The target was a dynein heavy chain tail domain-containing protein from Myrmicinae ants, possibly a single domain of it, with the sequence: MAWELHMCLVRYFLRLERLDDKWKELSKKAERSLEGLANRTEQLRHVTNEKIDGAENSIDQETRERLIFKVLMDLEEEIALLSNILMQFNDINQDLKNYLVNLENARNKISLKDKLMQELIKGTSYRPTLELLLQWATESYQFFHNMYLRISDCMKSIDYKTEETVSNLISSFVEEDRGRKYINKILAFTQFLGKENFH

The starting design was an 86-residue minibinder: SRSLRDLEAKAASPEGREAARKLFEEKQFRRFVLAMDPNATEEEVERLTPDEMIDRFLRLVAEAAASKDSKDELRVAVVHVLDELS

The predicted pose of the binder on its target:
Amino acid sequence: MAWELHMCLVRYFLRLERLDDKWKELSKKAERSLEGLANRTEQLRHVTNEKIDGAENSIDQETRERLIFKVLMDLEEEIALLSNILMQFNDINQDLKNYLVNLENARNKISLKDKLMQELIKGTSYRPTLELLLQWATESYQFFHNMYLRISDCMKSIDYKTEETVSNLISSFVEEDRGRKYINKILAFTQFLGKENFH
Amino acid sequence: SRSLRDLEAKAASPEGREAARKLFEEKQFRRFVLAMDPNATEEEVERLTPDEMIDRFLRLVAEAAASKDSKDELRVAVVHVLDELS
Repeated sequence: MAWELHMCLVRYFLRLERLDDKWKELSKKAERSLEGLANRTEQLRHVTNEKIDGAENSIDQETRERLIFKVLMDLEEEIALLSNILMQFNDINQDLKNYLVNLENARNKISLKDKLMQELIKGTSYRPTLELLLQWATESYQFFHNMYLRISDCMKSIDYKTEETVSNLISSFVEEDRGRKYINKILAFTQFLGKENFH
Repeated sequence: SRSLRDLEAKAASPEGREAARKLFEEKQFRRFVLAMDPNATEEEVERLTPDEMIDRFLRLVAEAAASKDSKDELRVAVVHVLDELS
């Protein structure tokens, strides 16, 4: 039914917009923890590598051990905050997937004999073609899902003593520029789908 | 095309220009400029005044209309802007 497919398209792209807004919010919240992670990892390296010992040993071993413990606790706190952010990002990605599945189910019910369906397929002055809208739905979901997977993999690989794993996690939050531009394009050209007079 | 001439005429009149300024204060219509300009960043677009946004939109539409690239995206953007200005 053309009306059902139209409504699934509208719902998907509205939800995509909400996901993108929430991701920008989550990404902003993550900045403090990522900066803290970088700073505390550097601090841990200095304390454990005994850099001060070479010049003058001014820190006794008991004080050094207490400092190491405090830095490790701070690192675990930053990771816990990032893990919570990743959990929220996963939740909104799963929610968007549900809208994509509903859209795909509606697509599978279409009848090419319906005049309204032919109008939906070809698009209008106000509306992209059905083929383009379906492609955008799949690719926009894939962009955010792949971002989640990349961050999740980096979180699982974290080892505070291996600087590369920390650097990889920090970098995993940086959006791929072409993908960001593509999402911005998709959102711009789908924002008025719900305003169309579709009978 | 007629739609481009209509848009240019609306933006040239004082009343149409004022309506366009209000329109391009809205997130929705600033998104069109961001999407249509391959060199623009989100930060750059946020810094543009409404008048700068209007002039950039008109330039981008004119450039697309002059090229062989006729795109659904361009048509959709122009029609929505014209609807709001009428």

The site centred on a target helix carrying Lys185, Ala188, Phe189 and Phe192, and on a neighbouring loop bearing Ser125 and Tyr126. Binder helix 3 lay against the target helix, while helix 6 reached both the phenylalanines and the loop. Nothing was measured in the laboratory, and all structures and binding effects described here are computed predictions.

## Step 1: Positions 75 and 76

Arg75→Phe/Val76→Leu altered helix 6. Arg75 had touched target Ser125 and hydrogen-bonded to the Thr124 backbone, and Val76 had rested against target Tyr126, Arg127 and Phe189. Predicted binding was essentially unchanged, and the pair was not kept. Phe75 lost the hydrogen bond while Leu76 additionally reached target Pro128, so small effects may have cancelled.

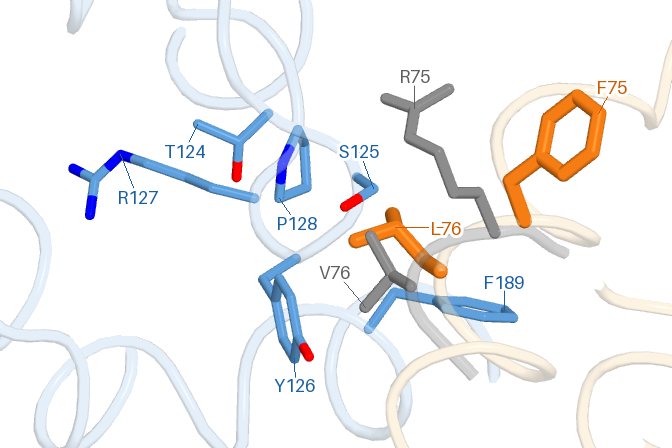
Arg75→Phe/Val76→Leu near target Ser125, Tyr126 and Pro128, with old side chains gray, new ones orange and target residues blue. Dashes in these pictures mark polar contacts in a single prediction; the description keeps to bonds found in a majority of the models.

## Step 2: Positions 34 and 35

Leu34→Ser/Ala35→Glu replaced helix 3 residues that lay against target Asn184 and Lys185, respectively. The variant was predicted to bind far more weakly and was discarded. It could not be placed reliably on the target. Glutamate may have been too large for the space, although losing the leucine could also have mattered.

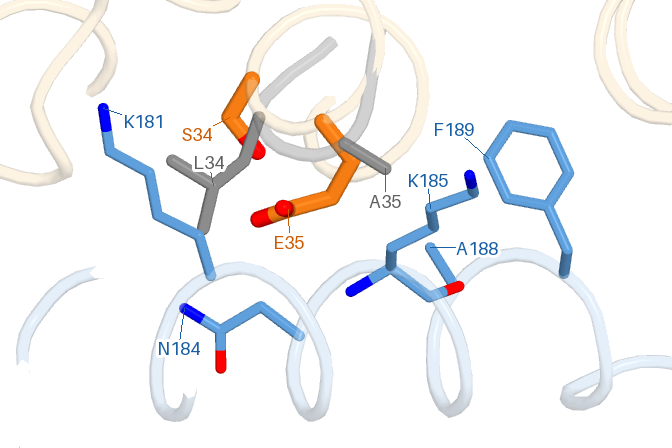
Leu34→Ser/Ala35→Glu near target Asn184, Lys185 and Ala188.

## Step 3: Positions 28 and 73

Before Gln28→His/Glu73→Trp, Gln28 contacted target Gln191 and Phe192, and Glu73 formed a salt bridge with target Lys185 while touching Trp136 and Phe189. The pair was predicted to be neutral and was left behind. Both new rings kept the same neighbours, and aromatic packing perhaps made up for the lost salt bridge.

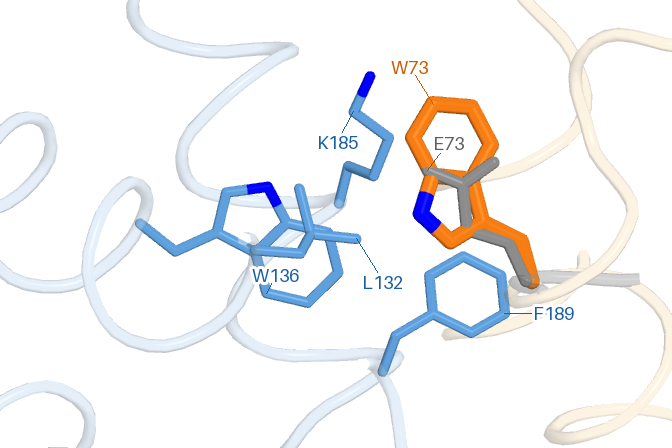
Glu73→Trp beside target Trp136, Lys185 and Phe189.

## Step 4: Positions 20 and 80

Ala20→Met/His80→Trp changed a helix 2 residue outside the interface and a helix 6 histidine that touched target Tyr126 and Phe192 and hydrogen-bonded to the Tyr126 backbone. Predicted binding was stronger, and this became the running best. Trp80 preserved those interactions and added target Lys195, while Met20 made no lasting contact. An indole offers more surface while still donating a hydrogen bond, a plausible explanation, although neither mutation was tried alone.

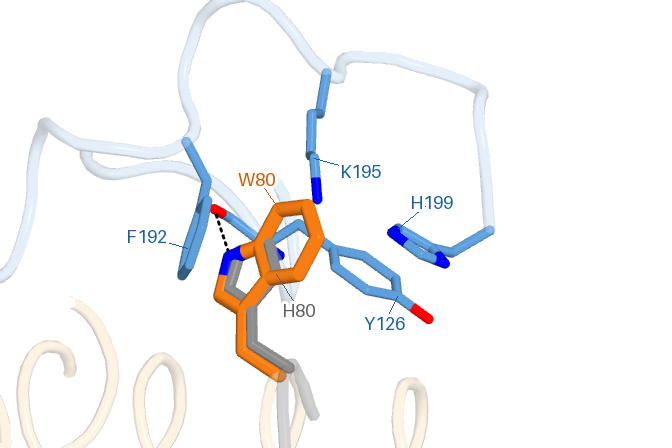
His80→Trp among target Tyr126, Phe192 and Lys195.

## Step 5: Positions 32 and 83

Phe32→Leu/Asp83→Ala removed a ring seated on target Ala188, Phe189 and Phe192, and a carboxylate hydrogen-bonded to target Tyr126. The pair was predicted to diminish binding and was dropped. Leu32 fell short of target Phe192 and Ala83 lost touch with the target, so either could have been responsible.

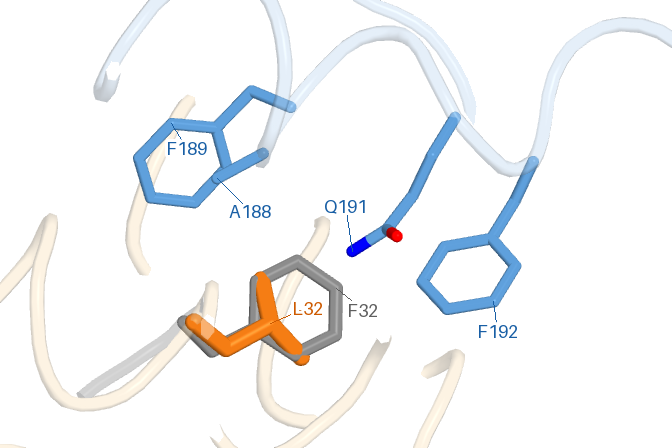
Phe32→Leu against target Ala188, Phe189 and Phe192.

## Step 6: Positions 38 and 73

Pro38→Lys/Glu73→Asp replaced a loop proline whose backbone bonded to target Lys181 and shortened the acid paired with target Lys185. Predicted binding stayed about level, leaving the running best in place. Both interactions survived, although Asp73 no longer reached target Trp136. The tolerance probably arose because a backbone bond needs no particular side chain and aspartate keeps the charge.

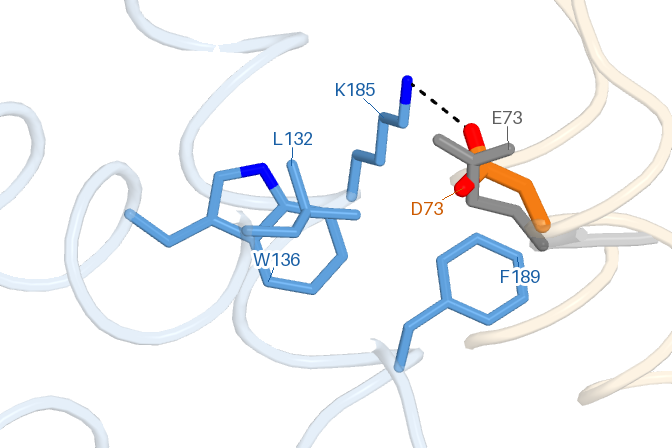
Glu73→Asp near target Trp136, Lys185 and Phe189.

## Step 7: Position 35

Ala35→Gly removed a methyl group resting on target Lys185. This design was predicted to bind more tightly and became the running best. Gly35 only grazed target Asn184, Lys185 and Ala188, and binder Arg31 lost its hydrogen bond to target Gln191. These contacts did not explain the gain, though relief of crowding between the helices is possible.

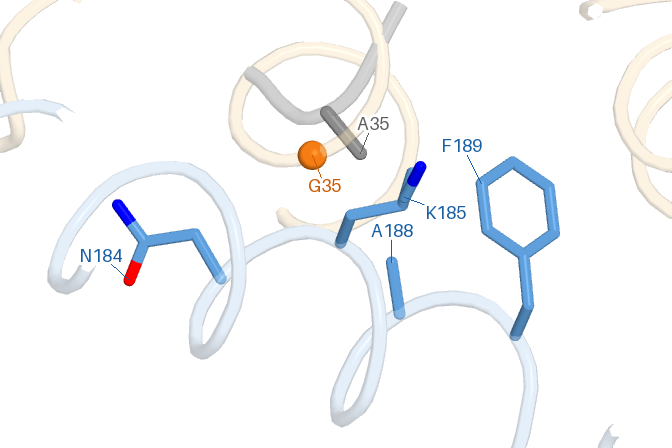
Ala35→Gly opposite target Asn184, Lys185 and Ala188.

## Step 8: Positions 12 and 80

Ala12→Lys/Trp80→Leu changed a non-contacting helix 1 residue and the tryptophan spanning target Tyr126, Phe192 and Lys195. Predicted binding was much weaker, and the variant was rejected. Lys12 stayed clear of the target, and Leu80 retained only target Phe192. The binder shifted, and its Phe32 lost target Ala188 and Phe192, suggesting that the indole had helped to seat both contact helices.

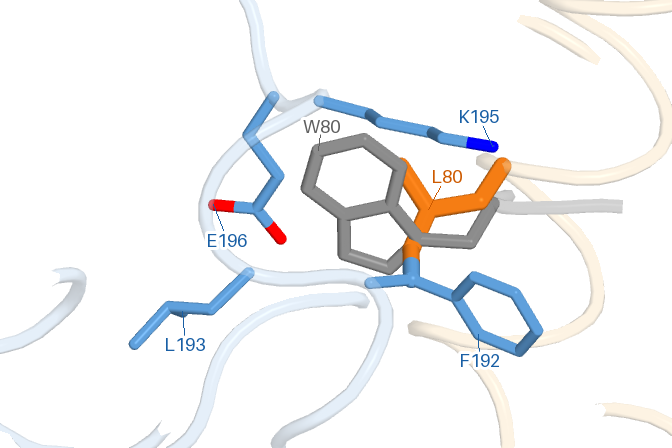
Trp80→Leu near target Phe192 and Lys195, with the old binder superimposed on the new pose.

## Step 9: Position 77

Ala77→Gly stripped the methyl group from a helix 6 residue lying on target Phe189. The mutation was predicted to be strongly deleterious and was not retained. Gly77 scarcely reached that ring, and binder Gln28, Phe29 and Arg31 each lost a packing contact, despite new salt bridges to target Asp21. The methyl probably filled a small hydrophobic space, and glycine may also have loosened the helix.

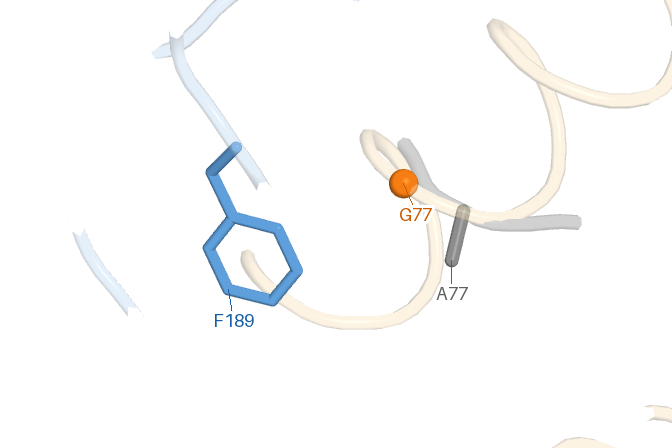
Ala77→Gly beside target Phe189.

## Step 10: Positions 35 and 73

Gly35→Trp/Glu73→Asn replaced the glycine skimming the target helix and the glutamate that engaged target Lys185 and Phe189. The pair was predicted to diminish binding sharply and was set aside. No dependable arrangement of the complex emerged. Because step 3 had tolerated losing the salt bridge, crowding by Trp35 was the likelier cause, though unproven.

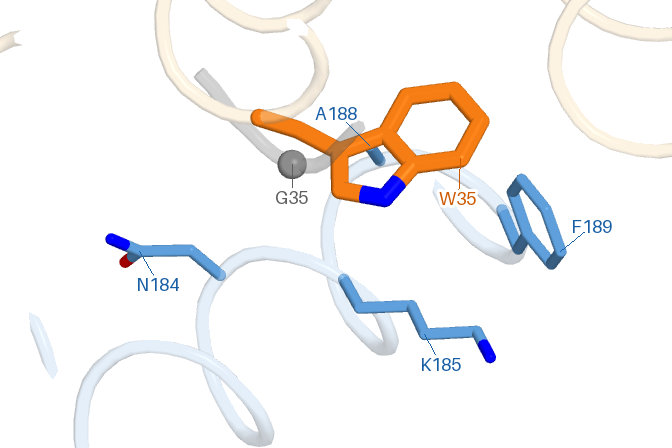
Gly35→Trp near target Asn184, Lys185 and Ala188.

## Step 11: Positions 29 and 32

Phe29→Leu/Phe32→Leu exchanged two helix 3 rings that shared target Phe192, with Phe32 also covering target Ala188 and Phe189. The variant was predicted to bind more weakly, so both phenylalanines stayed. Leu29 lost its contact, whereas Leu32 kept the same neighbours this time. The smaller leucines probably covered this aromatic patch less fully.

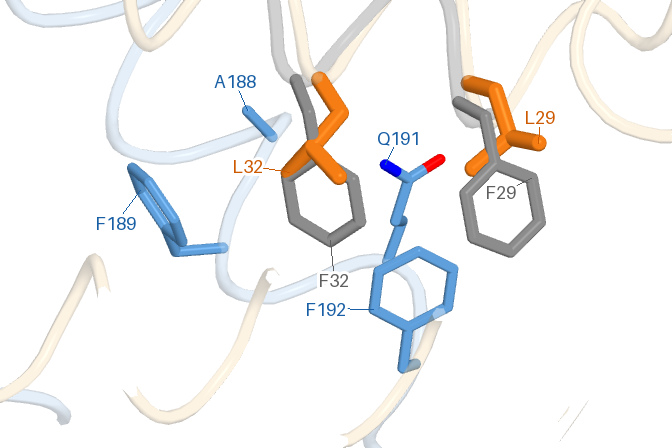
Phe29→Leu/Phe32→Leu against target Ala188, Phe189 and Phe192.

## Step 12: Positions 32 and 35

Phe32→Tyr/Gly35→Asn added a hydroxyl to the ring on the target's phenylalanine patch and an amide side chain where glycine had brushed target Asn184, Lys185 and Ala188. Predicted binding was far weaker, and neither mutation was kept. The binder's placement was too uncertain to assign contacts. Either polar group might have been crowded, or buried without a hydrogen-bonding partner.

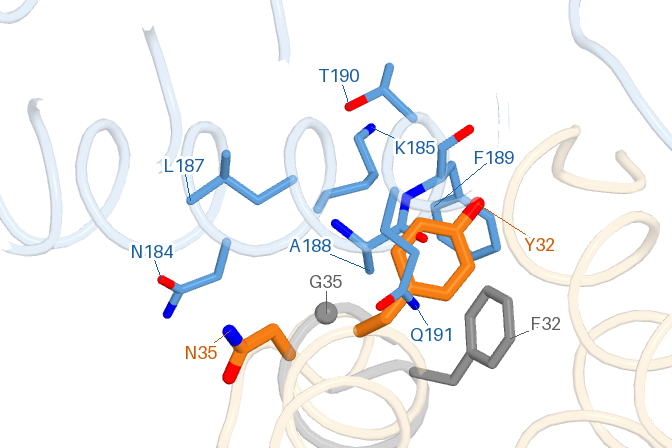
Phe32→Tyr/Gly35→Asn superimposed on the earlier design's pose, near target Lys185, Ala188 and Phe189.

## Step 13: Positions 28 and 73

Gln28→Asp/Glu73→Ile changed the glutamine on target Gln191 and Phe192 and the glutamate on target Lys185 and Phe189. This combination was predicted to be highly deleterious and was discarded. Without a trustworthy model of the complex, the cause remained open. Since histidine and tryptophan had been tolerated here, a charge beside target Phe192 or the branched shape of isoleucine may have fitted poorly.

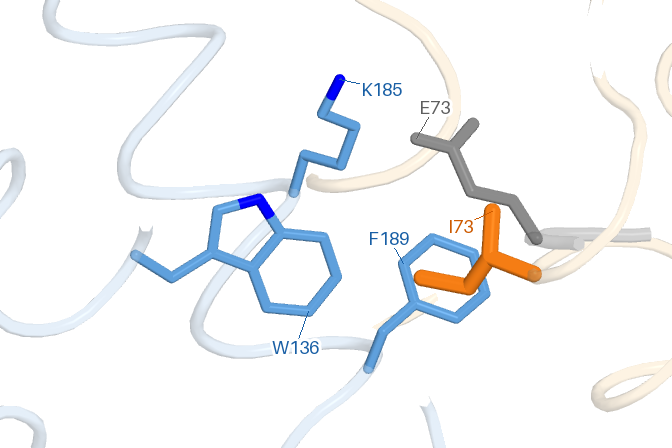
Glu73→Ile superimposed on the earlier design's pose, near target Trp136, Lys185 and Phe189.

## Step 14: Position 3

Ser3→Ala altered a helix 1 residue with no persistent target contact. It was predicted to be neutral and was not adopted. Alanine likewise stayed away from the interface, which presumably explains the result.

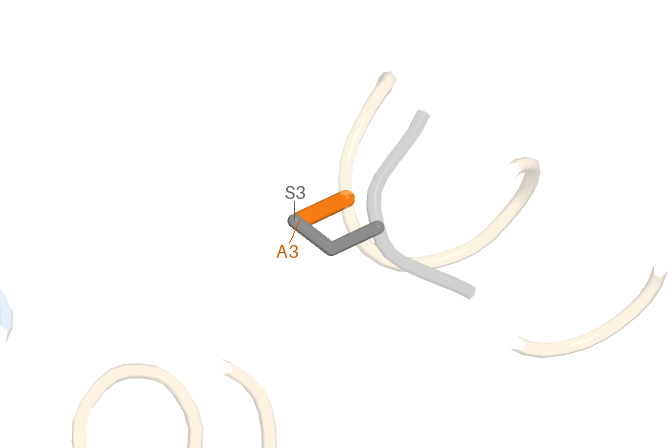
Ser3→Ala, with no target residue near enough to be drawn.

## Step 15: Positions 75 and 79

Arg75→Phe/Val79→Ser faced the target loop, where both old residues touched Ser125 and the valine also met Tyr126. The pair was predicted to boost binding and joined the running best. Phe75 made only glancing contact, while Ser79 kept the valine's neighbours and hydrogen-bonded to the target Ser125 backbone. That bond may explain the gain, since Phe75 had appeared in the neutral pair of step 1, but Ser79 was never tried alone.

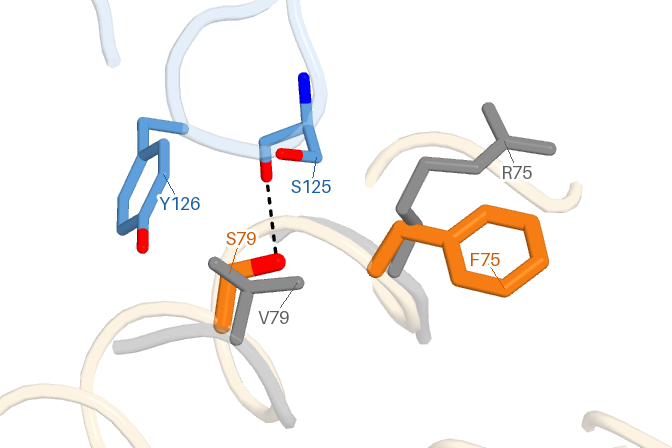
Arg75→Phe/Val79→Ser beside target Ser125 and Tyr126.

## Step 16: Positions 80 and 83

Trp80→Ser/Asp83→Ser shortened two residues on target Tyr126, of which the tryptophan also met target Phe192 and Lys195. The variant was predicted to bind much more weakly and was rejected. Ser83 still touched the tyrosine, but Ser80 kept only target Phe192 and lost the hydrogen bond to the loop. As in step 8, a smaller side chain apparently could not span the site, although Ser83 may have contributed.

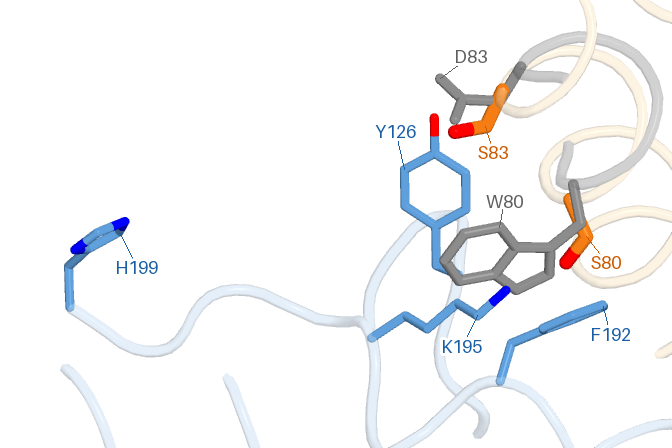
Trp80→Ser/Asp83→Ser near target Tyr126, Phe192 and Lys195.

## The resulting design

The best design overall came from step 15 and carried Ala20→Met/Ala35→Gly/Arg75→Phe/Val79→Ser/His80→Trp: SRSLRDLEAKAASPEGREAMRKLFEEKQFRRFVLGMDPNATEEEVERLTPDEMIDRFLRLVAEAAASKDSKDELFVAVSWVLDELS

It was predicted to bind far more tightly than the starting design, and its interface was modelled with confidence.

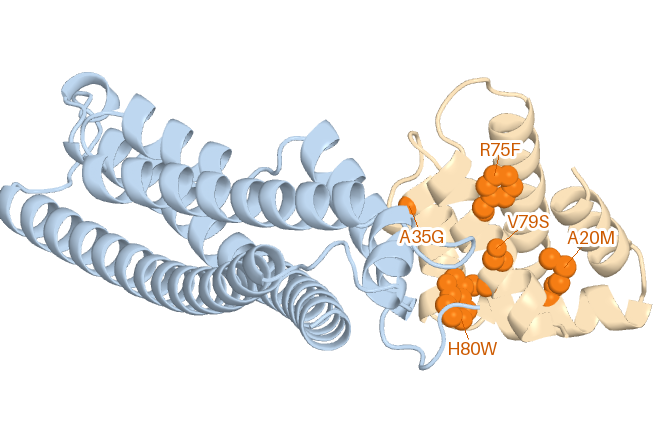
The final complex, with the target pale blue, the binder pale orange and side chains that differ from the start shown as orange spheres.

The predictions favor a binder that covers target Phe189 and Phe192 with hydrophobic side chains while hydrogen-bonding to the backbone of target Ser125 and Tyr126. On the binder, this means phenylalanines at 29 and 32, alanine at 77, a small hydrogen-bonding residue such as serine at 79, and tryptophan at 80 to bridge the target's helix and loop. Position 35 fared best as glycine. Only the preferences at 35 and 77 rest on single mutations, and the others are inferred from pairs.

Salt bridges from binder Arg31, Glu42 and Glu73 to target Glu17, Lys24 and Lys185 flank this core, although the last appeared replaceable. The predictions argue against side chains larger than alanine at 35, glycine at 77, leucines replacing both phenylalanines, and smaller non-aromatic residues at 80.